# Antibody mutations against a MoaD-related domain

The target is a bacterial molybdopterin cofactor biosynthesis MoaD-related C-terminal domain-containing protein.

Target sequence: MKRLELRNVPAKLIRGYLVSEFGGGEQPDGSVEGEGWVVRFEDGEPVRFGPHTVVPVLFVEIEGSEAGRATAFVIRRSLRGGG

Starting antibody Fv, with each chain numbered sequentially: VH: EVQLVESGGGLVQPGGSLRLSCAASGYTFLAYRMNWVRQAPGKGLEWVGWIDPATGGTTYAADFKRRFTFSLDTSKSTAYLQMNSLRAEDTAVYYCAKALFPYIISNPAMDVWGQGTLVTVSS VL: DIQMTQSPSSLSASVGDRVTITCSASQDIDLWINWYQQKPGKAPKVLIYFNLFLQSGVPSRFSGSGSGTDFTLTISSLQPEDFATYYCQQTDSSSRTFGQGTKVEIK

Computed backbone of the complex, before any changes:
């Protein structure tokens, strides 16, 4: 199981990409499952960028025989304009 | 243009101390972890650690944990590497390197490196 | 710490050759490997990250393959500017270990 820490990326955005672009089906608990992979989401403690800016933290847990490819997809889609 | 410039290298005696600087420009300093990597003459790359400018959190490779300290001056977009109790084995070119991804702090590559600064520890 | 073993330590090749460099991890690192190129007197340059992604501006003759413990960097047709030292790096653990490097020299 791999655990990613993403900042300023909402779970609904990643969930949407997994469903629309990676063959996933959203589950009642908010996880997304596909052929050989499961992605789960957990909110973390926000990170402060100085006195007026707070950035949400999202943990993304990925498992299954295809977890590596699902992880690569999540990493790529969580980029905001490249990098 | 994203740019990193190391400075502060030089000749120091064993047991001495030295502070390296890494001045960053051309990107949002707080959004990316800053890595330190060294390379002894004629040898390979060795990861020293990183600092998260947003939180001040640090991770050190085990061999450096007690003797090396990372810090920041965010108002100057500058990272520092304080080296204490230096040994001959610490002789190397020291690089700072920006993590590739903003906001993805797990497992980033390093896409922009400084030119390096040479530290020589010799009597 | 995860150890990364690169091979060969050096090789000689001609322009146009297909070159392969391998890197073996001491434990399963899935796809958490990067590849860097370093020319003499210069800082390293990332070529491939997370095994699957070619960095912007890197020619398509470079590719990464493998998973788990065994990984390969391939240069499909060696060019004069590709004579350099190449490093793999694992990022599956907090130690973020490099391989020892592979020097590619002109034959």
């Amino acid at each position: 199981m791999k655990r990613l820490e993403l900042r300023n990326v909402p779970a609904k955005l990643i969930r949407g990409y997994l469903v629309s672009e990676f063959g996933g089906g959203e589950q009642p608990d908010g996880s997304v499952e596909g052929e050989g992979w499961v992605v789960r989401f957990e909110d973390g403690e926000p990170v402060r960028f100085g006195p007026h800016t707070v950035v949400p933290v999202l943990f993304v847990e990925i498992e299954g025989s295809e977890a590596g490819r699902a992880t690569a997809f999540v990493i790529r889609r969580s980029l905001r304009g490249g990098g | 243009e994203v740019q990193l410039v190391e400075s502060g290298g030089g000749l120091v005696q064993p047991g001495g101390s030295l502070r390296l600087s890494c001045a960053a420009s051309g990107y949002t300093f707080l959004a990316y972890r800053m890595n330190w990597v060294r390379q002894a003459p004629g040898k390979g790359l060795e990861w020293v650690g990183w600092i998260d400018p947003a939180t001040g959190g640090t991770t050190y490779a085990a061999d450096f944990k007690r003797r090396f300290t990372f810090s920041l001056d965010t108002s100057k977009s500058t990272a520092y590497l304080q080296m204490n109790s230096l040994r001959a084995e610490d002789t190397a070119v020291y690089y700072c390197a920006k993590a590739l991804f903003p906001y993805i702090i797990s497992n980033p590559a390093m896409d922009v490196w400084g030119q390096g600064t040479l530290v020589t520890v010799s009597s | 710490d995860i150890q990364m073993t690169q091979s060969p330590s050096s090789l000689s090749a001609s322009v146009g050759d297909r070159v392969t460099i391998t890197c073996s991890a001491s434990q399963d690192i899935d796809l958490w490997i990067n590849w860097y190129q370093q020319k003499p007197g210069k800082a390293p340059k990332v070529l491939i990250y997370f095994n699957l992604f070619l960095q912007s501006g890197v020619p398509s003759r470079f590719s990464g393959s493998g998973s788990g413990t065994d990984f390969t960097l391939t240069i499909s047709s060696l060019q004069p500017e590709d004579f350099a030292t190449y490093y793999c790096q694992q990022t599956d653990s907090s130690s973020r270990t490099f391989g020892q490097g592979t020097k590619v020299e002109i034959k």

All structures and binding outcomes here are computer predictions, not measurements.

## Trial 1: heavy p.Leu100Tyr, light p.Leu31His and p.Phe50His

Problem: The starting design is the template, the running best that receives each mutation. Light Leu31 and Phe50 cover the target's helix at Gly68, Thr71, Ala72 and Ile75, while heavy Leu100 has no lasting contact. What do these mutations do?

Solution: The variant is predicted to bind much worse, with no reliable placement. Polar histidines may suit this largely nonpolar surface poorly, though Tyr100 could also contribute.

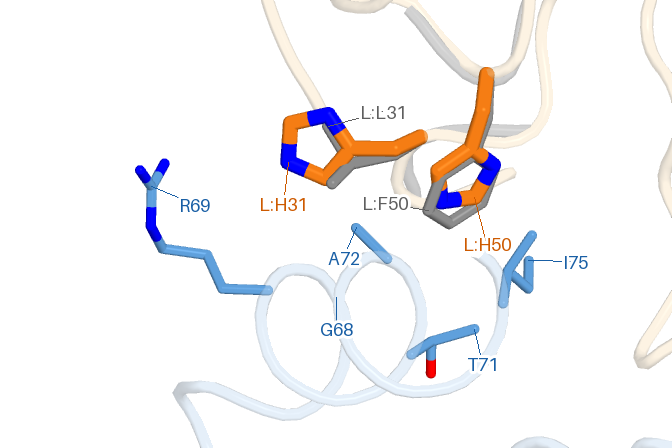
Light p.Phe50His and p.Leu31His overlaid on the template's pose near target Gly68, Thr71, Ala72 and Ile75, with old side chains gray, new ones orange and target residues blue. Dashes in these pictures mark polar contacts in a single prediction; a bond that most other predictions lack is treated as absent in the text.

## Trial 2: heavy p.Leu30Ile and p.Phe101Gly, light p.Trp32Tyr

Problem: Heavy Leu30 meets target Phe49, heavy Phe101 meets Leu79, and light Trp32 spans Lys2, Leu4 and Thr71. How does changing all three turn out?

Solution: Predicted binding is worse and the pose uncertain. Smaller side chains at 101 and 32 may cover too little, but no mutation is isolated.

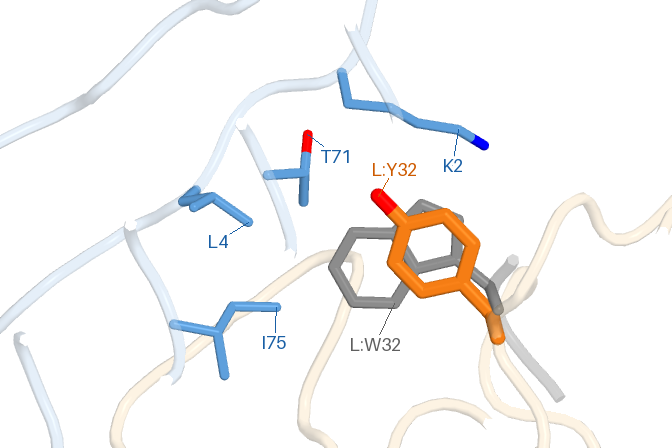
Light p.Trp32Tyr with target Lys2, Leu4, Thr71 and Ile75.

## Trial 3: heavy p.Asp52Ser

Problem: Heavy Asp52 in CDR-H2 forms a salt bridge with target Arg7. Can serine stand in?

Solution: The design is predicted to bind much worse and has no dependable pose. Neutral serine cannot balance arginine's charge, suggesting that this bridge anchors the interface.

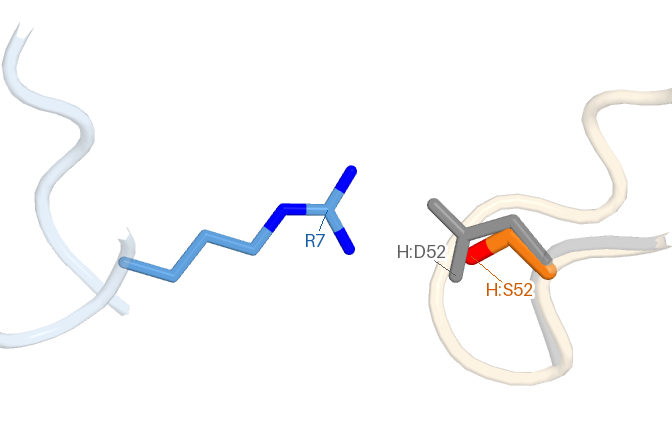
Heavy p.Asp52Ser overlaid on the template's pose beside target Arg7.

## Trial 4: heavy p.Phe101Ser and p.Ala109Gly

Problem: In CDR-H3, Phe101 rests against target Leu79, and Ala109 has no regular partner. What happens when both shrink?

Solution: This pair is predicted to bind better and becomes the template. Neither new residue holds a target contact, but heavy Tyr103 now reaches Leu79 and Gly81. Together, the mutations may give the loop room to settle.

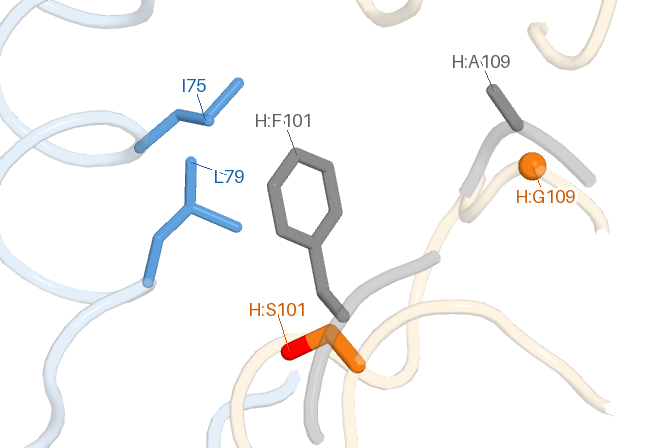
Heavy p.Phe101Ser and p.Ala109Gly with target Ile75 and Leu79.

## Trial 5: heavy p.Pro102Arg, light p.Leu31Gly

Problem: Heavy Pro102 grazes target Arg7, and light Leu31 lies against Gly68. What follows from enlarging one and trimming the other?

Solution: Predicted binding is about the same, so the template stays. Arg102 brushes Arg7 and Phe49, Gly31 loses contact, and heavy Tyr103 leaves Leu79 and Gly81. These contacts may matter little, or opposing effects may cancel.

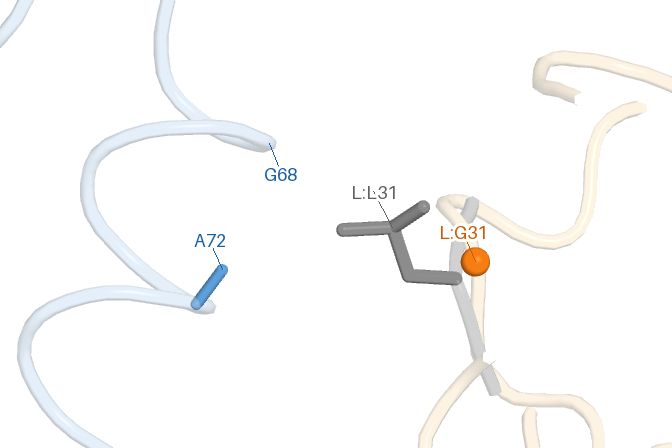
Light p.Leu31Gly with target Gly68 and Ala72.

## Trial 6: heavy p.Leu30Glu and p.Tyr103Gln, light p.Leu52Lys

Problem: Heavy Leu30 touches target Phe49, and light Leu52 skims Ala72. Heavy Tyr103 bonds backbone to backbone with Arg7 and contacts Val9, Leu79, Arg80 and Gly81. How do polar replacements fare?

Solution: The variant is predicted to bind worse. Glu30 still meets Phe49, but Lys52 loses contact and Gln103 keeps only Arg7 and Val9. Heavy Ala31 also leaves Phe49, and light Trp32 leaves Thr71. Reduced packing is a plausible cause.

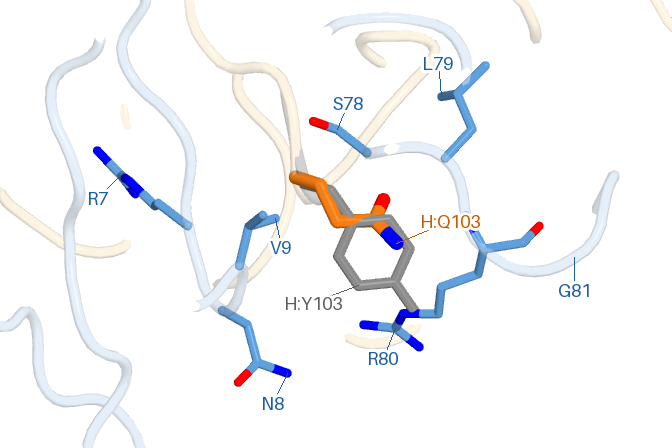
Heavy p.Tyr103Gln with target Arg7 to Val9 and Ser78 to Gly81.

## Trial 7: heavy p.Asn107Pro

Problem: Heavy Asn107 in CDR-H3 has no persistent target contact. What does proline do here?

Solution: Binding is predicted to be worse. Pro107 reaches target Leu4, but heavy Ser106 changes how it hydrogen-bonds to Glu5's backbone, and heavy Tyr103 loses Leu79. Consecutive prolines at 107 and 108 may constrain the loop awkwardly.

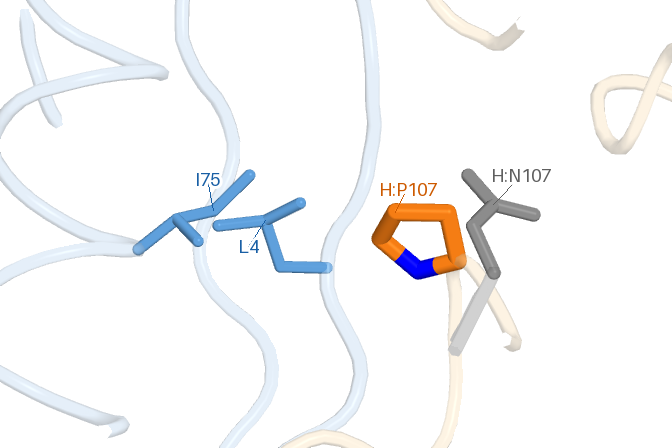
Heavy p.Asn107Pro with target Leu4 and Ile75.

## Trial 8: heavy p.Tyr103Gln

Problem: Heavy Tyr103 links target Arg7 and Val9 with Leu79, Arg80 and Gly81. What does glutamine do alone?

Solution: It is predicted to bind worse. The Arg7 backbone bond and Val9 contact survive, but those at the helix end vanish. The broad aromatic ring probably provides coverage that glutamine cannot.

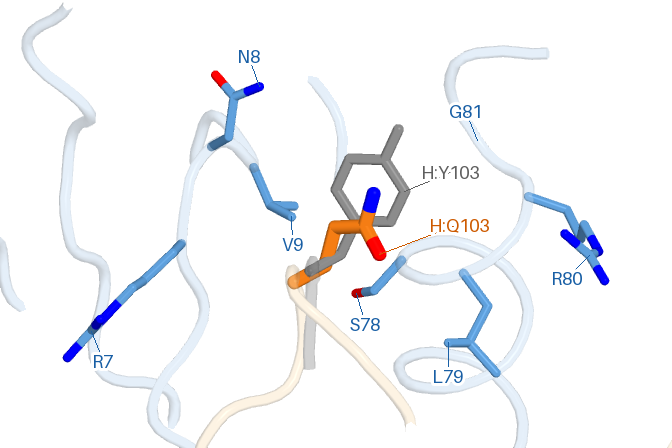
Heavy p.Tyr103Gln beside target Arg7, Val9, Leu79, Arg80 and Gly81.

## Trial 9: light p.Tyr49Val

Problem: Light Tyr49, a framework residue, leans on target Leu79. How does valine compare?

Solution: The prediction is for worse binding. Val49 only grazes Leu79, heavy Tyr103 loses that residue, and light Trp32 loses Thr71. Valine is apparently too short, so framework side chains can matter too.

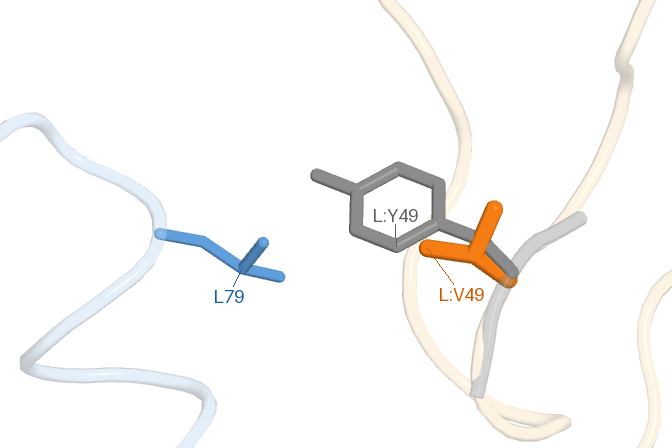
Light p.Tyr49Val with target Leu79.

## Trial 10: heavy p.Ile105Lys

Problem: Heavy Ile105 bonds backbone to backbone with target Glu5 and lies against Glu5 and Arg7. What does a positive charge do here?

Solution: The design is predicted to bind much worse. Lys105 keeps the backbone bond and forms a salt bridge with Glu5, but sits near positive Arg7. Heavy Arg33 loses its own Glu5 bridge, and light Trp32 loses Thr71. Repulsion and poorer packing likely outweigh the new pairing.

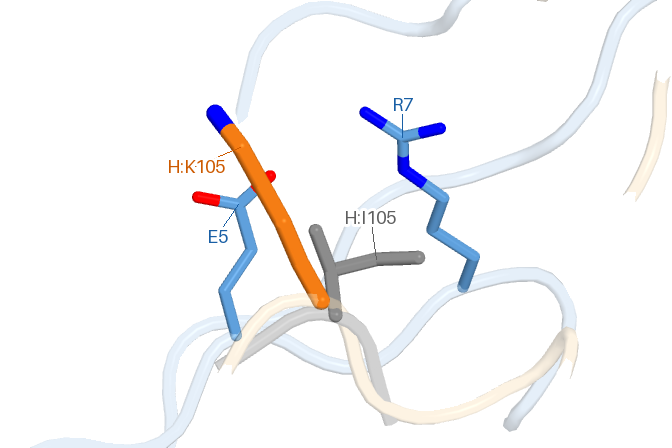
Heavy p.Ile105Lys with target Glu5 and Arg7.

## Trial 11: heavy p.Ile104Val and p.Ile105Asn

Problem: Heavy Ile104 nestles among target Leu6, Ile75, Ser78 and Leu79, while Ile105 follows the strand at Glu5 and Arg7. What if both change?

Solution: Predicted binding is much worse, and no trustworthy pose emerges. Asparagine favors extended strands less than isoleucine, and valine fills less space; either could contribute.

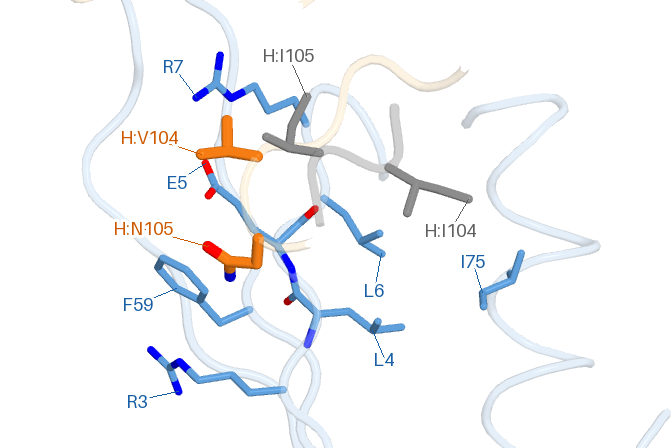
Heavy p.Ile104Val and p.Ile105Asn overlaid on the template's pose near target Arg3 to Arg7 and Ile75.

## Trial 12: heavy p.Ile104Val, light p.Trp32Tyr and p.Phe53Leu

Problem: Heavy Ile104 sits between target Leu6 and the helix. Light Trp32 contacts Lys2, Leu4, Thr71 and Ile75, and light Phe53 covers Ala72, Ile75 and Arg76. How do smaller relatives perform?

Solution: They are predicted to bind worse. Val104 and Leu53 keep their partners, but Tyr32 retains only Lys2, and heavy Arg33 loses its Glu5 bridge. Losing tryptophan's reach is a likely factor, though untested alone.

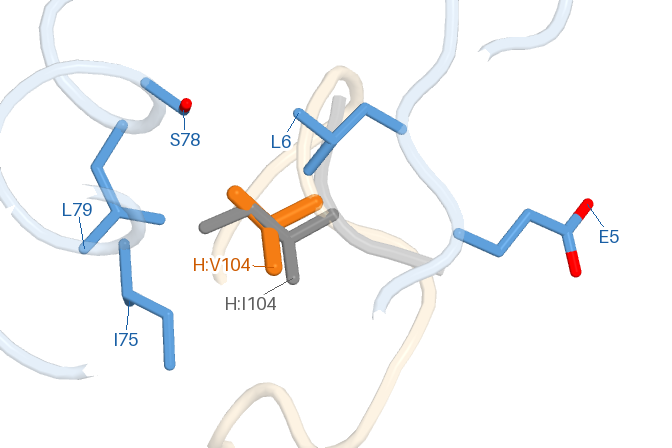
Heavy p.Ile104Val with target Leu6, Ile75, Ser78 and Leu79.

## Trial 13: heavy p.Ser106Leu, light p.Phe50Asn and p.Asp92Glu

Problem: Heavy Ser106 touches target Leu4 and hydrogen-bonds to Glu5's backbone. Light Phe50 meets Ile75, and light Asp92 pairs with Lys2. What is the combined effect?

Solution: The variant is predicted to bind much worse, and its position is unresolved. Leucine lacks serine's hydroxyl and asparagine lacks an aromatic face, so both strand and helix contacts may suffer.

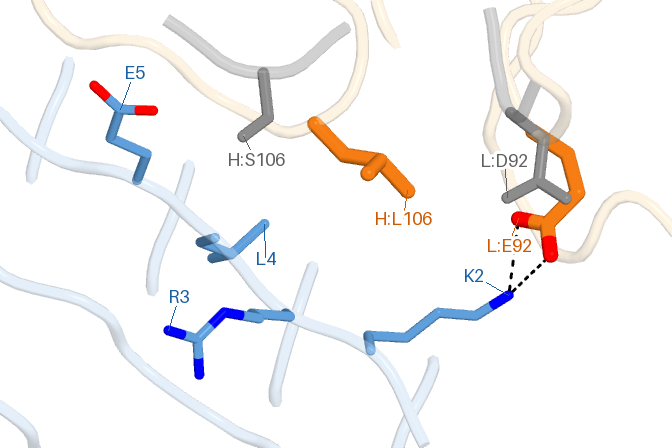
Heavy p.Ser106Leu and light p.Asp92Glu with target Lys2 to Glu5.

## Trial 14: heavy p.Pro102Arg, p.Ile105Val and p.Pro108Leu

Problem: In CDR-H3, Pro102 skims target Arg7, Ile105 lies along Glu5 and Arg7, and Pro108 has no lasting contact. What do these replacements do?

Solution: The design is predicted to bind better and becomes the template. Val105 preserves the strand contacts, Arg102 brushes Arg7 and Phe49, and Leu108 reaches Ile75 and Leu79, although heavy Tyr103 loses Leu79 and Arg80. The new hydrophobic packing plausibly helps, but credit belongs to the group.

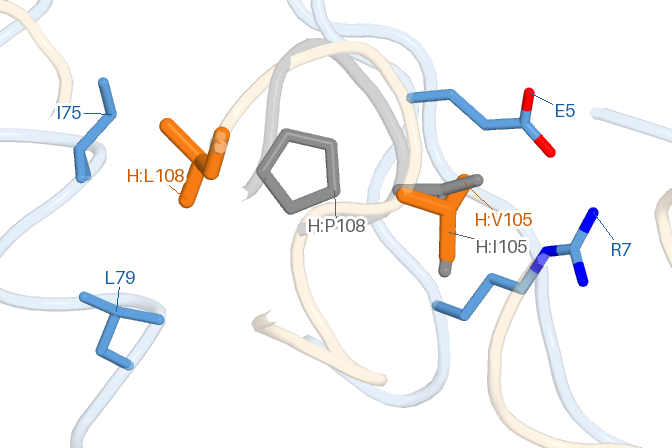
Heavy p.Ile105Val and p.Pro108Leu with target Glu5, Arg7, Ile75 and Leu79.

## Trial 15: heavy p.Arg102Leu, light p.Phe53Tyr and p.Asp92Glu

Problem: Heavy Arg102 grazes target Arg7 and Phe49. Light Phe53 covers Ala72, Ile75 and Arg76, and light Asp92 forms a salt bridge with Lys2. How does this combination fare?

Solution: Worse binding is predicted. Leu102 remains peripheral, Tyr53 hydrogen-bonds to Ala72's backbone but loses Ile75, and Glu92 gives up the salt bridge. Heavy Ser106 loses its Glu5 bond, and light Leu31 leaves Gly68. The new bond apparently cannot repay these losses.

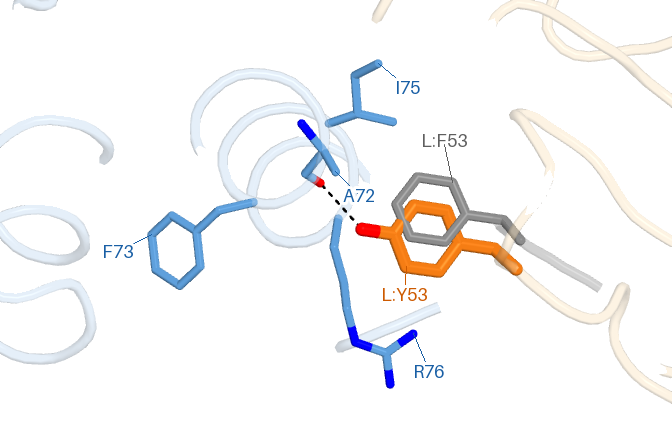
Light p.Phe53Tyr with target Ala72, Ile75 and Arg76.

## Trial 16: light p.Leu52Val

Problem: Light Leu52 in CDR-L2 just reaches target Ala72. Does shortening it matter?

Solution: Predicted binding is essentially unchanged, and the template stays. Val52 loses the faint contact, which probably contributes little.

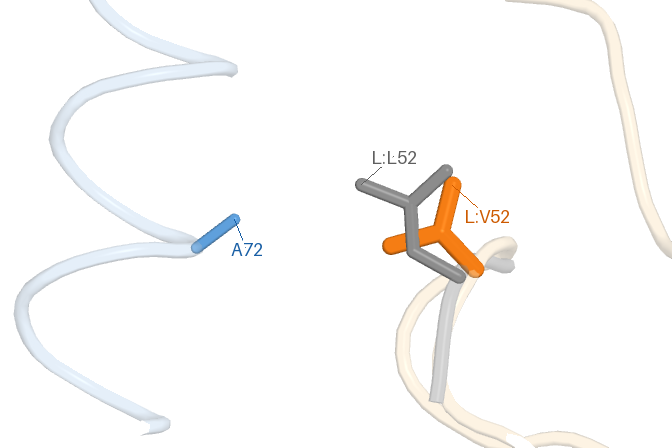
Light p.Leu52Val with target Ala72.

## Trial 17: heavy p.Asn107Pro

Problem: Heavy Asn107 still has no regular target partner, and its loop now carries Arg102, Val105 and Leu108. What does proline do in this setting?

Solution: The design is predicted to bind better and becomes the template. Pro107 holds no target contact, while heavy Tyr103 regains Arg80 and heavy Arg33 loses its Glu5 bridge. Contacts do not clearly explain the reversal from trial 7. Proline may stiffen the loop usefully once its neighbor is no longer proline.

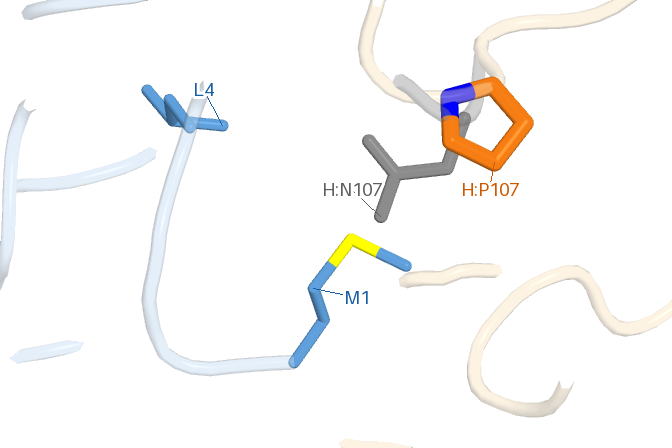
Heavy p.Asn107Pro with target Met1 and Leu4.

## Trial 18: heavy p.Val105Pro and p.Leu108Pro, light p.Ile33Leu

Problem: Heavy Val105 bonds backbone to backbone with target Glu5, heavy Leu108 touches Ile75, and light Ile33 has no lasting contact. What results from these mutations?

Solution: The variant is predicted to bind much worse. Pro105, lacking an amide hydrogen, loses the backbone bond, and heavy Ser106 loses its Glu5 bond too. Pro108 leaves Ile75, while Leu33 stays uninvolved. Heavy Tyr103 trades Arg80 and Gly81 for Gly82, and light Trp32 gains Ile75. Broken strand pairing is a likely cause, though not isolated.

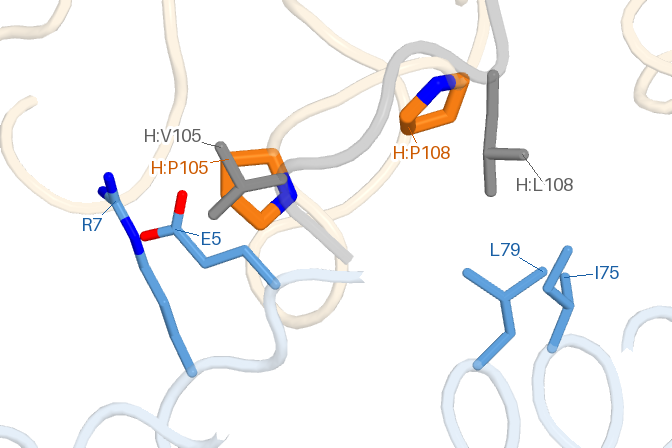
Heavy p.Val105Pro and p.Leu108Pro with target Glu5, Arg7, Ile75 and Leu79.

## The final design

The best design comes from trial 17 and is predicted to bind much better than the start, with a confidently modelled interface. It carries heavy p.Phe101Ser, p.Pro102Arg, p.Ile105Val, p.Asn107Pro, p.Pro108Leu and p.Ala109Gly, all in CDR-H3.

Final sequence: VH: EVQLVESGGGLVQPGGSLRLSCAASGYTFLAYRMNWVRQAPGKGLEWVGWIDPATGGTTYAADFKRRFTFSLDTSKSTAYLQMNSLRAEDTAVYYCAKALSRYIVSPLGMDVWGQGTLVTVSS VL: DIQMTQSPSSLSASVGDRVTITCSASQDIDLWINWYQQKPGKAPKVLIYFNLFLQSGVPSRFSGSGSGTDFTLTISSLQPEDFATYYCQQTDSSSRTFGQGTKVEIK

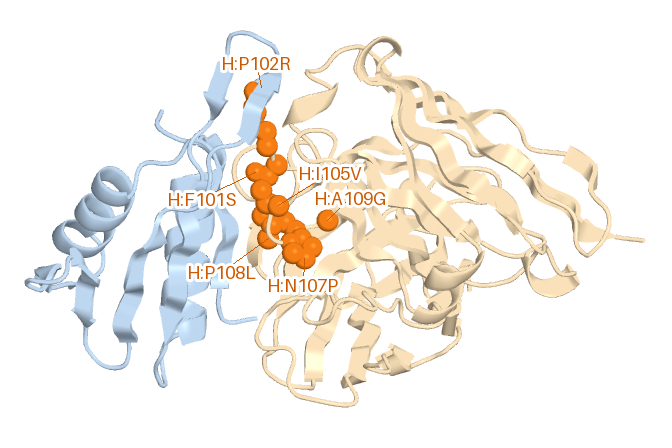
The final complex, with the target pale blue, the binder pale orange and side chains that differ from the start as orange spheres.

## What this target wants from a binder

The predictions favor a CDR-H3 that pairs with the target's strand at Glu5 and Arg7. That means an aromatic residue at heavy 103, a branched hydrophobic one at 104, valine or isoleucine at 105, and serine at 106. Heavy Asp52 supplies the negative charge for Arg7.

Along the target's helix, they favor large nonpolar surfaces: heavy Leu108 and light Trp32, Tyr49, Phe50 and Phe53, though only Tyr49 is tested alone. The best loop also has small residues at heavy 101 and 109, and proline at 107 without another at 108.

The changes to avoid are removing Asp52's charge, shrinking the aromatics at heavy 103 or light 49, and placing lysine, or probably proline or asparagine, at heavy 105. A new salt bridge or hydrogen bond does not ensure better predicted binding when existing contacts are lost.